# Designing a minibinder for a (2Fe-2S)-binding protein from Myceligenerans

Target sequence: MSTDTTGTHSPAPAPPRPASDGTGPATVAYAPTVNGVGRPLRREPRRLLVDVLRDDFDVTTAATSCSDGVCGTCTVLLDDKPVRACLTLGHEADGRTVRTAESILAGPLGTGLSEAFSRHHAIQCGFCTPGFMVLAAEMIESGRSVSDDDLLDIVSDNLCRCTGYGQIIAAFRDIARGHGLWRNEGGTA

Starting binder sequence: QFDVVAFHKEAIKIYNYLAEEVRKEVKSKFLSKRIGLIILREMTKLAQKVFDKADEIDRLQKKLQ

Predicted structure:
Amino acid sequence: MSTDTTGTHSPAPAPPRPASDGTGPATVAYAPTVNGVGRPLRREPRRLLVDVLRDDFDVTTAATSCSDGVCGTCTVLLDDKPVRACLTLGHEADGRTVRTAESILAGPLGTGLSEAFSRHHAIQCGFCTPGFMVLAAEMIESGRSVSDDDLLDIVSDNLCRCTGYGQIIAAFRDIARGHGLWRNEGGTA
Amino acid sequence: QFDVVAFHKEAIKIYNYLAEEVRKEVKSKFLSKRIGLIILREMTKLAQKVFDKADEIDRLQKKLQ
Repeated sequence: MSTDTTGTHSPAPAPPRPASDGTGPATVAYAPTVNGVGRPLRREPRRLLVDVLRDDFDVTTAATSCSDGVCGTCTVLLDDKPVRACLTLGHEADGRTVRTAESILAGPLGTGLSEAFSRHHAIQCGFCTPGFMVLAAEMIESGRSVSDDDLLDIVSDNLCRCTGYGQIIAAFRDIARGHGLWRNEGGTA
Repeated sequence: QFDVVAFHKEAIKIYNYLAEEVRKEVKSKFLSKRIGLIILREMTKLAQKVFDKADEIDRLQKKLQ
């Protein structure tokens, strides 16, 4: 049997069967917690965190087609530190916590962040906004004092093609000021 | 005989260690954020190629059995 299997079924030699029971690519086990939801996964080790977030956790704000990390729309917090999900392998999140713009905007900071961005006209098409919301949340949560130069440094990591950086910096400054973190270096210490 | 599972486990440990070291060196300002992103991008691409090659070797070994 096997090479010839089917009497109603005497075709040309069958193509090799696709792997269906352990002959496919090797997988590794890992268990990220994304936006408070933990899931044990078994996936190929090549799998990017951005793809895990989209396919296994239904996160849509960390979407990106960028393969080189320039745009920053895939920025998330991994154990409270910003990473590009497209430059992170899924297994790196094993036993760790991922927060995305969805949970940040649904949480206690969300209204203030959205209002500040809207007030300063820092939202145009919206593709870049989730990445900046994550960066703004990290700025607040770090508690570190920030100058205008620090704000420039923070926002320059992400690319926005629709919104001027001046408007985004103004929103970040307003957020930092509202949280007592902004340091005006235009005057004396 | 090539053990792809054991290989992947070791490669994962190495990648995770190096990725964390790059991020640490950016935080300490030894590396600029731009250089850190470039290094992470190239490390991730290399890791994917290494995993893909290991899977290819495993697949060929299984076909010969």

All structures and effects on binding described here are computed predictions, not measurements.

## 1. R23V

What happens when binder R23, on helix 1, becomes a small, branched valine? The arginine rests against target V83, hydrogen-bonds to T88 and forms a salt bridge with E92.

The result is a predicted loss. The binder docks differently, with V23 against target D157 and L159, perhaps because valine cannot supply the polar links that held the original arrangement.

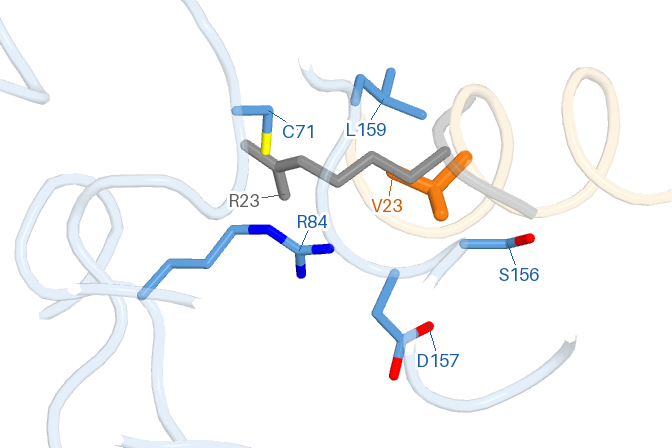
R23V with the old binder laid onto the new pose, showing the old side chain in gray, the new one in orange and target residues, including D157 and L159, in blue. Each close-up shows one of several predicted models, with close polar atoms joined by dashes; some don't hold up in repeat predictions, and the text doesn't count them.

## 2. Y15Q

Can glutamine stand in for binder Y15, a helix 1 residue whose ring lies against target L89 and E92?

Predicted binding is essentially unchanged, and the starting design stays. Q15 still touches L89 and adds a hydrogen bond to E92, which may offset giving up the ring.

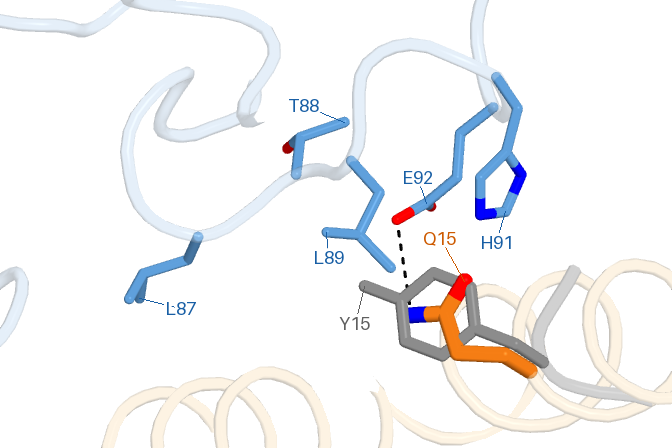
Y15Q beside target L89, H91 and E92.

## 3. R23L

How does leucine fare in place of binder R23? It offers a nonpolar surface where arginine meets target V83, T88 and E92.

This candidate suffers a large predicted loss. No reliable docking emerges, so its contacts cannot be read, but the missing charge and hydrogen-bond donors are plausible causes.

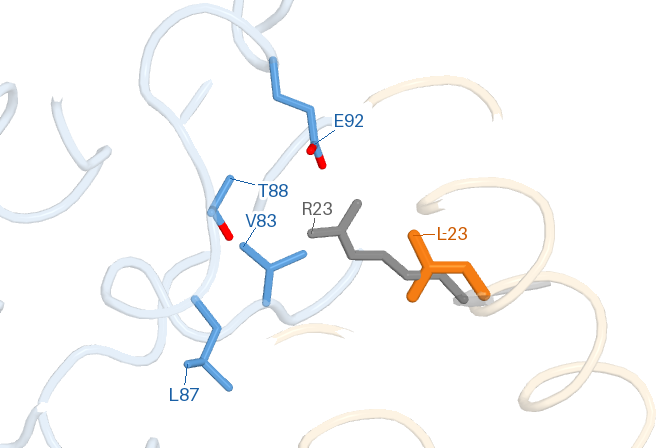
R23L laid onto the earlier pose, near target V83, T88 and E92.

## 4. F51L

What does leucine do in place of binder F51, whose ring extends from helix 2 to target P45 and R46?

A large predicted loss follows, and the binder's placement becomes uncertain. Both residues are hydrophobic, which suggests that the reach or flat shape of the ring matters here.

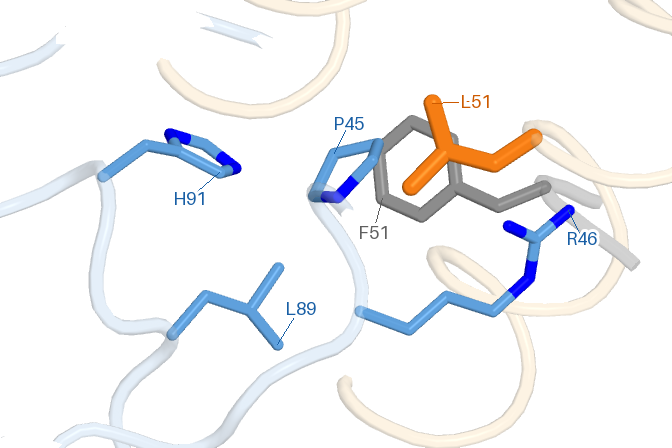
F51L with target P45, R46, L89 and H91.

## 5. Q48F

Binder Q48, on helix 2, lies along target R46 and hydrogen-bonds to its backbone. What if it becomes phenylalanine?

The predicted loss is large, with no dependable model of the complex. Phenylalanine cannot make that hydrogen bond, and its rigid ring may fit poorly where a flexible amide sat.

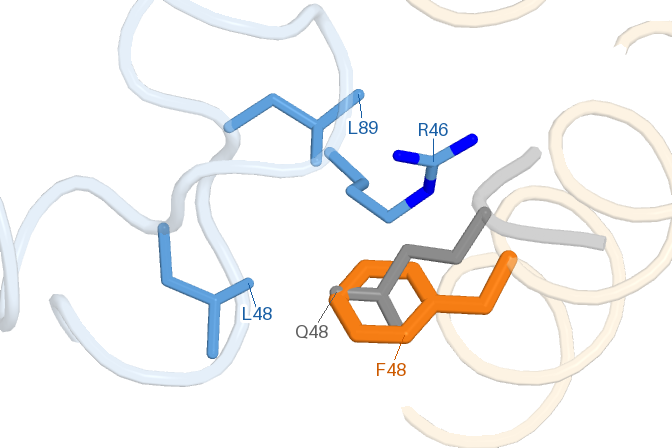
Q48F near target R46, L48 and L89.

## 6. R23G

What follows if glycine removes the side chain of binder R23, which reaches target V83, T88 and E92?

The substitution brings a predicted loss. G23 has no lasting contact with the target, and nearby binder E20 loses its salt bridge to target R96. Arginine seems to hold this stretch of helix against the target, and glycine may also loosen the helix itself.

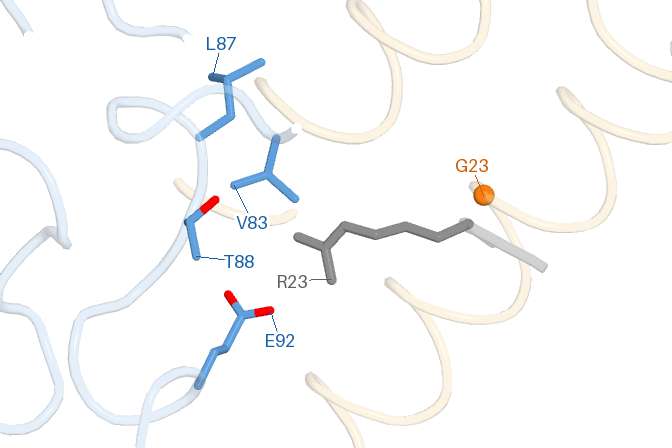
R23G with target V83, T88 and E92.

## 7. I12M

Binder I12, on helix 1, nestles among target V28, P45 and H91. Can the longer, more flexible methionine take its place?

This candidate shows a large predicted loss. The binder shifts, leaving M12 without a stable partner, while binder V4 moves from target A26 to P45. The site appears to need isoleucine's shape as well as its nonpolar character.

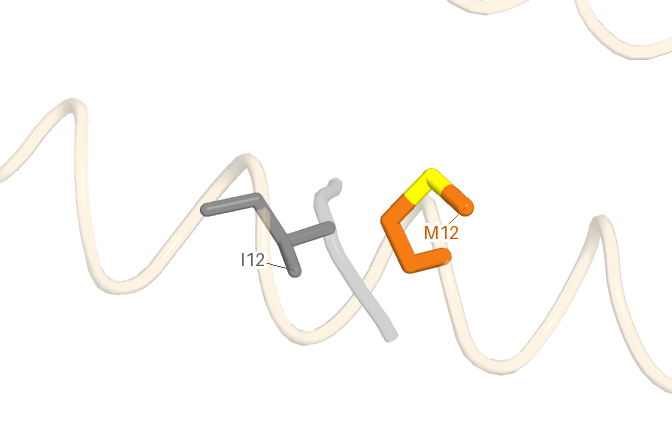
I12M with the old binder laid onto the new pose and no target residue close enough to draw.

## 8. N16D

Binder N16, on helix 1, hydrogen-bonds to target H91. What does aspartate, similar in shape but negatively charged, do here?

It produces a predicted loss. The binder slides, and D16 makes no consistent contact. Aspartate lacks the amide's hydrogen-bond donor and may also be repelled by nearby target E92.

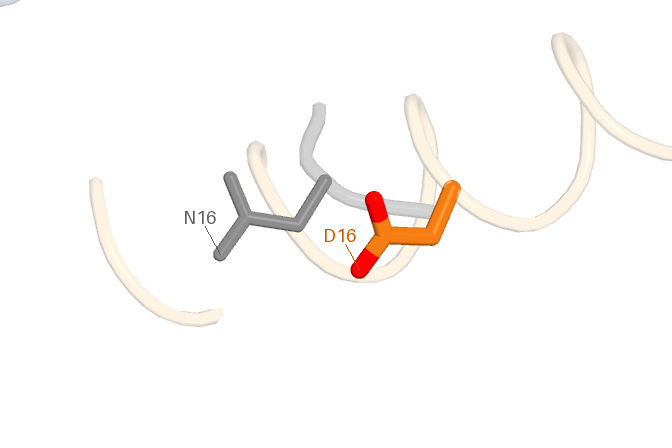
N16D with the old binder overlaid on the new pose and no target residue within drawing range.

## 9. I12Q

How does a polar glutamine behave where binder I12 meets target V28, P45 and H91?

The outcome is a large predicted loss. The binder is displaced, and Q12 only grazes target E92. An amide is probably a poor match for the largely nonpolar patch that isoleucine covers.

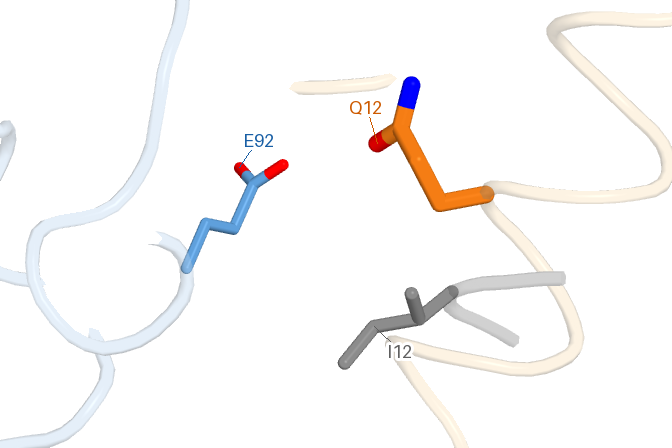
I12Q near target E92, with the old binder laid onto the new pose.

## 10. K62R

Near the end of helix 2, binder K62 hydrogen-bonds to the backbone of target G22. Does exchanging it for arginine matter?

The prediction hardly moves, so lysine stays. R62 makes the same hydrogen bond and also leans on G22, suggesting that either long, positive side chain can serve.

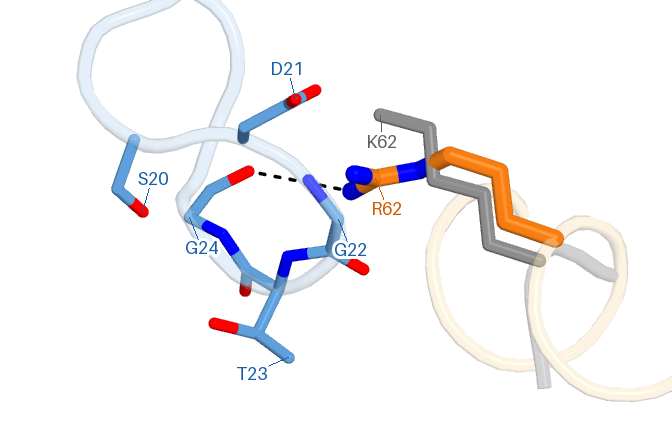
K62R beside target D21, G22 and T23.

## 11. R34Q

Binder R34, on helix 2, has no persistent contact with the target. What happens when it becomes a neutral glutamine?

A large predicted loss results. The binder shifts, with Q34 just brushing target V70, S156 and D157. Direct contacts do not explain why arginine matters, though longer-range attraction to acidic target residues is one possibility.

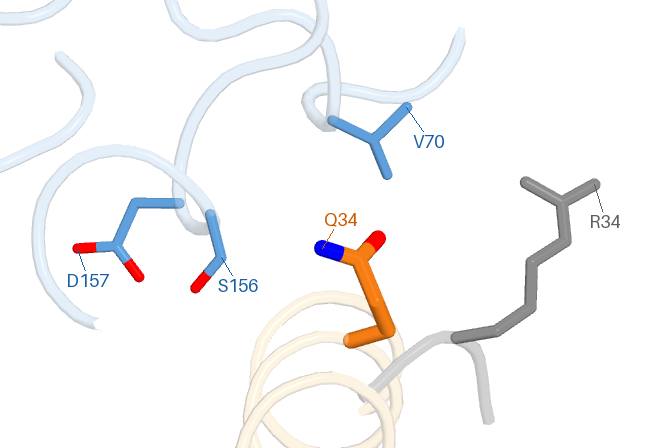
R34Q near target V70, S156 and D157, with the old binder laid onto the new pose.

## 12. R23Q

Can glutamine, polar but uncharged, take over binder R23's contacts with target V83, T88 and E92?

The answer is a predicted loss. Q23 scarcely reaches V83, and the links to T88 and E92 are gone. Polarity alone seems insufficient without arginine's length and charge.

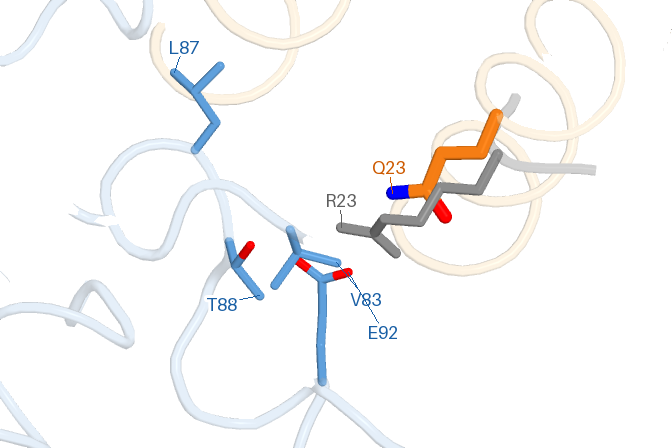
R23Q with target V83, T88 and E92.

## 13. I12A

What if binder I12, set against target V28, P45 and H91, is trimmed to alanine?

The predicted loss is large. A12 touches only H91, giving up V28 and P45. A single methyl group is probably too small to fill this site.

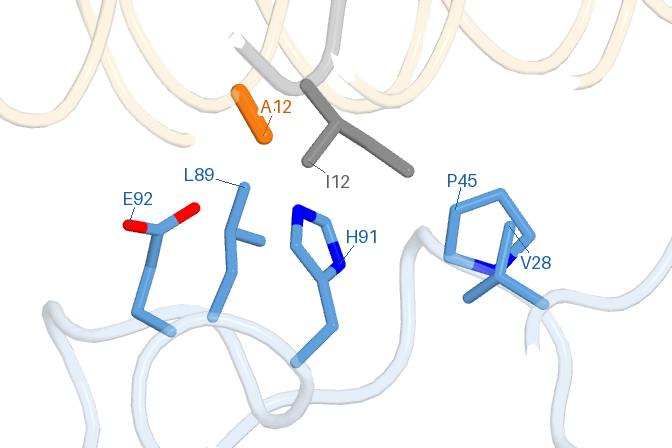
I12A among target V28, P45 and H91.

## 14. Y15H

How does histidine's smaller, nitrogen-containing ring compare with binder Y15, which rests on target L89 and E92?

It gives a predicted gain, and this candidate becomes the best design so far. H15 keeps both contacts and adds a hydrogen bond to E92, while binder K33 settles against target D153. Histidine may succeed by combining ring packing, as with tyrosine, and a hydrogen bond, as with glutamine.

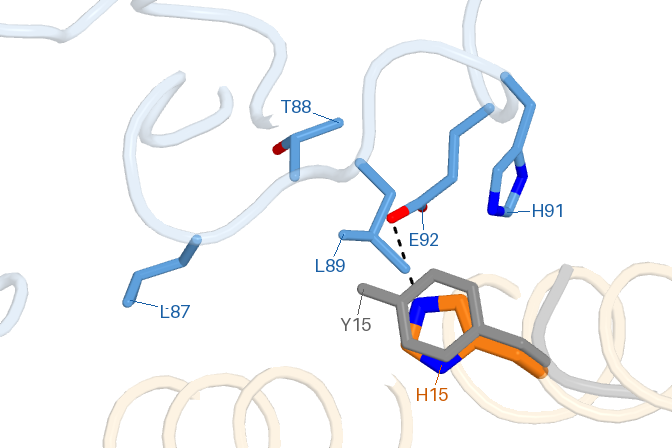
Y15H beside target L89, H91 and E92.

## 15. K24E

With Y15H in place, what does reversing the charge of binder K24 do? This helix 1 residue makes no regular contact with the target.

Predicted binding stays about level, and the substitution is not kept. E24 also has no steady partner, which probably explains the tolerance.

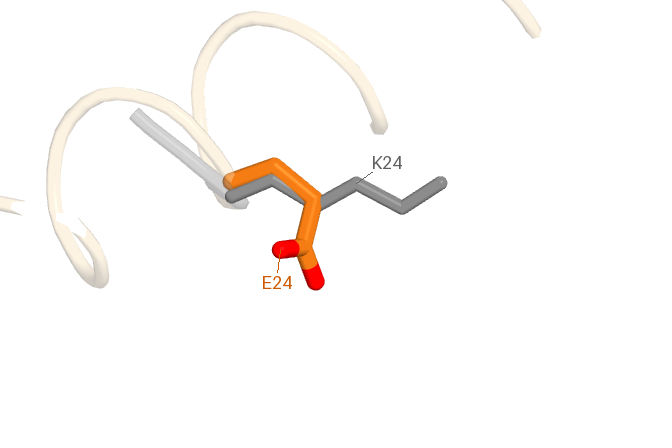
K24E, with no target residue near enough to draw.

## 16. F51Y

In the best design so far, binder F51 lies against target P45 and R46. What happens when tyrosine adds a hydroxyl to the ring?

A predicted gain follows, and the substitution is kept. Y51 retains both contacts and now touches and hydrogen-bonds to target H91, which binder H15 also comes to rest against. Unlike leucine, tyrosine preserves the ring, and its added polar link likely accounts for the improvement.

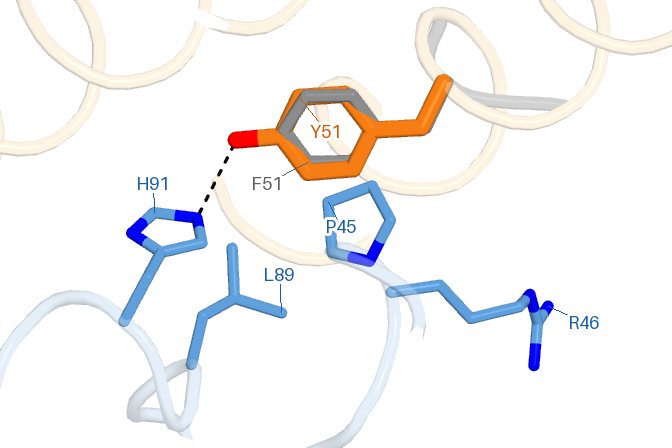
F51Y with target P45, R46 and H91.

## The final design

The best design overall is Y15H+F51Y, a large predicted gain over the start, with a confidently modelled interface.

Final binder sequence: QFDVVAFHKEAIKIHNYLAEEVRKEVKSKFLSKRIGLIILREMTKLAQKVYDKADEIDRLQKKLQ

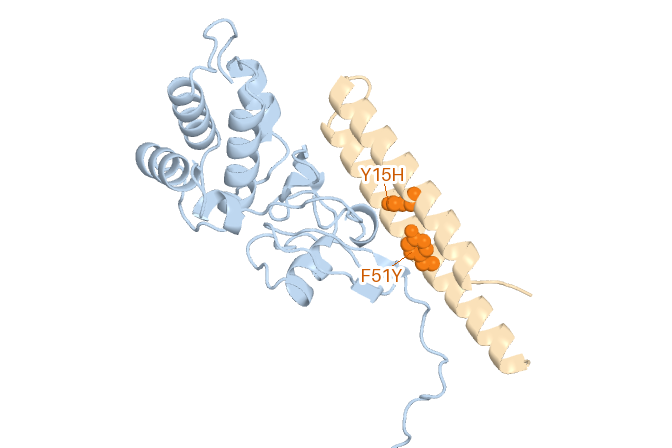
The whole final complex, with the target in pale blue, the binder in pale orange and the Y15H+F51Y side chains as orange spheres.

## What this target wants from a binder

On binder helix 1, the predictions favor a branched, nonpolar isoleucine at position 12, against target V28 and H91. They favor histidine at 15 to cover target L89 and hydrogen-bond to E92, and a neutral amide at 16 for target H91. At 23 they prefer arginine, which spans target V83, T88 and E92.

On binder helix 2, they favor glutamine at 48 for the backbone of target R46, and an aromatic ring at 51 over target P45 and R46, preferably tyrosine to reach H91. Binder K33 and D52 form modelled salt bridges with target D157 and R46, respectively, though neither position is varied here.

The predictions argue against replacing binder I12 with a smaller, polar or more flexible residue, shortening and neutralizing R23, making position 16 acidic, putting phenylalanine at 48 or removing the ring at 51. K24E and K62R are tolerated, but R34Q is not, so a residue without direct contacts is not necessarily free to change.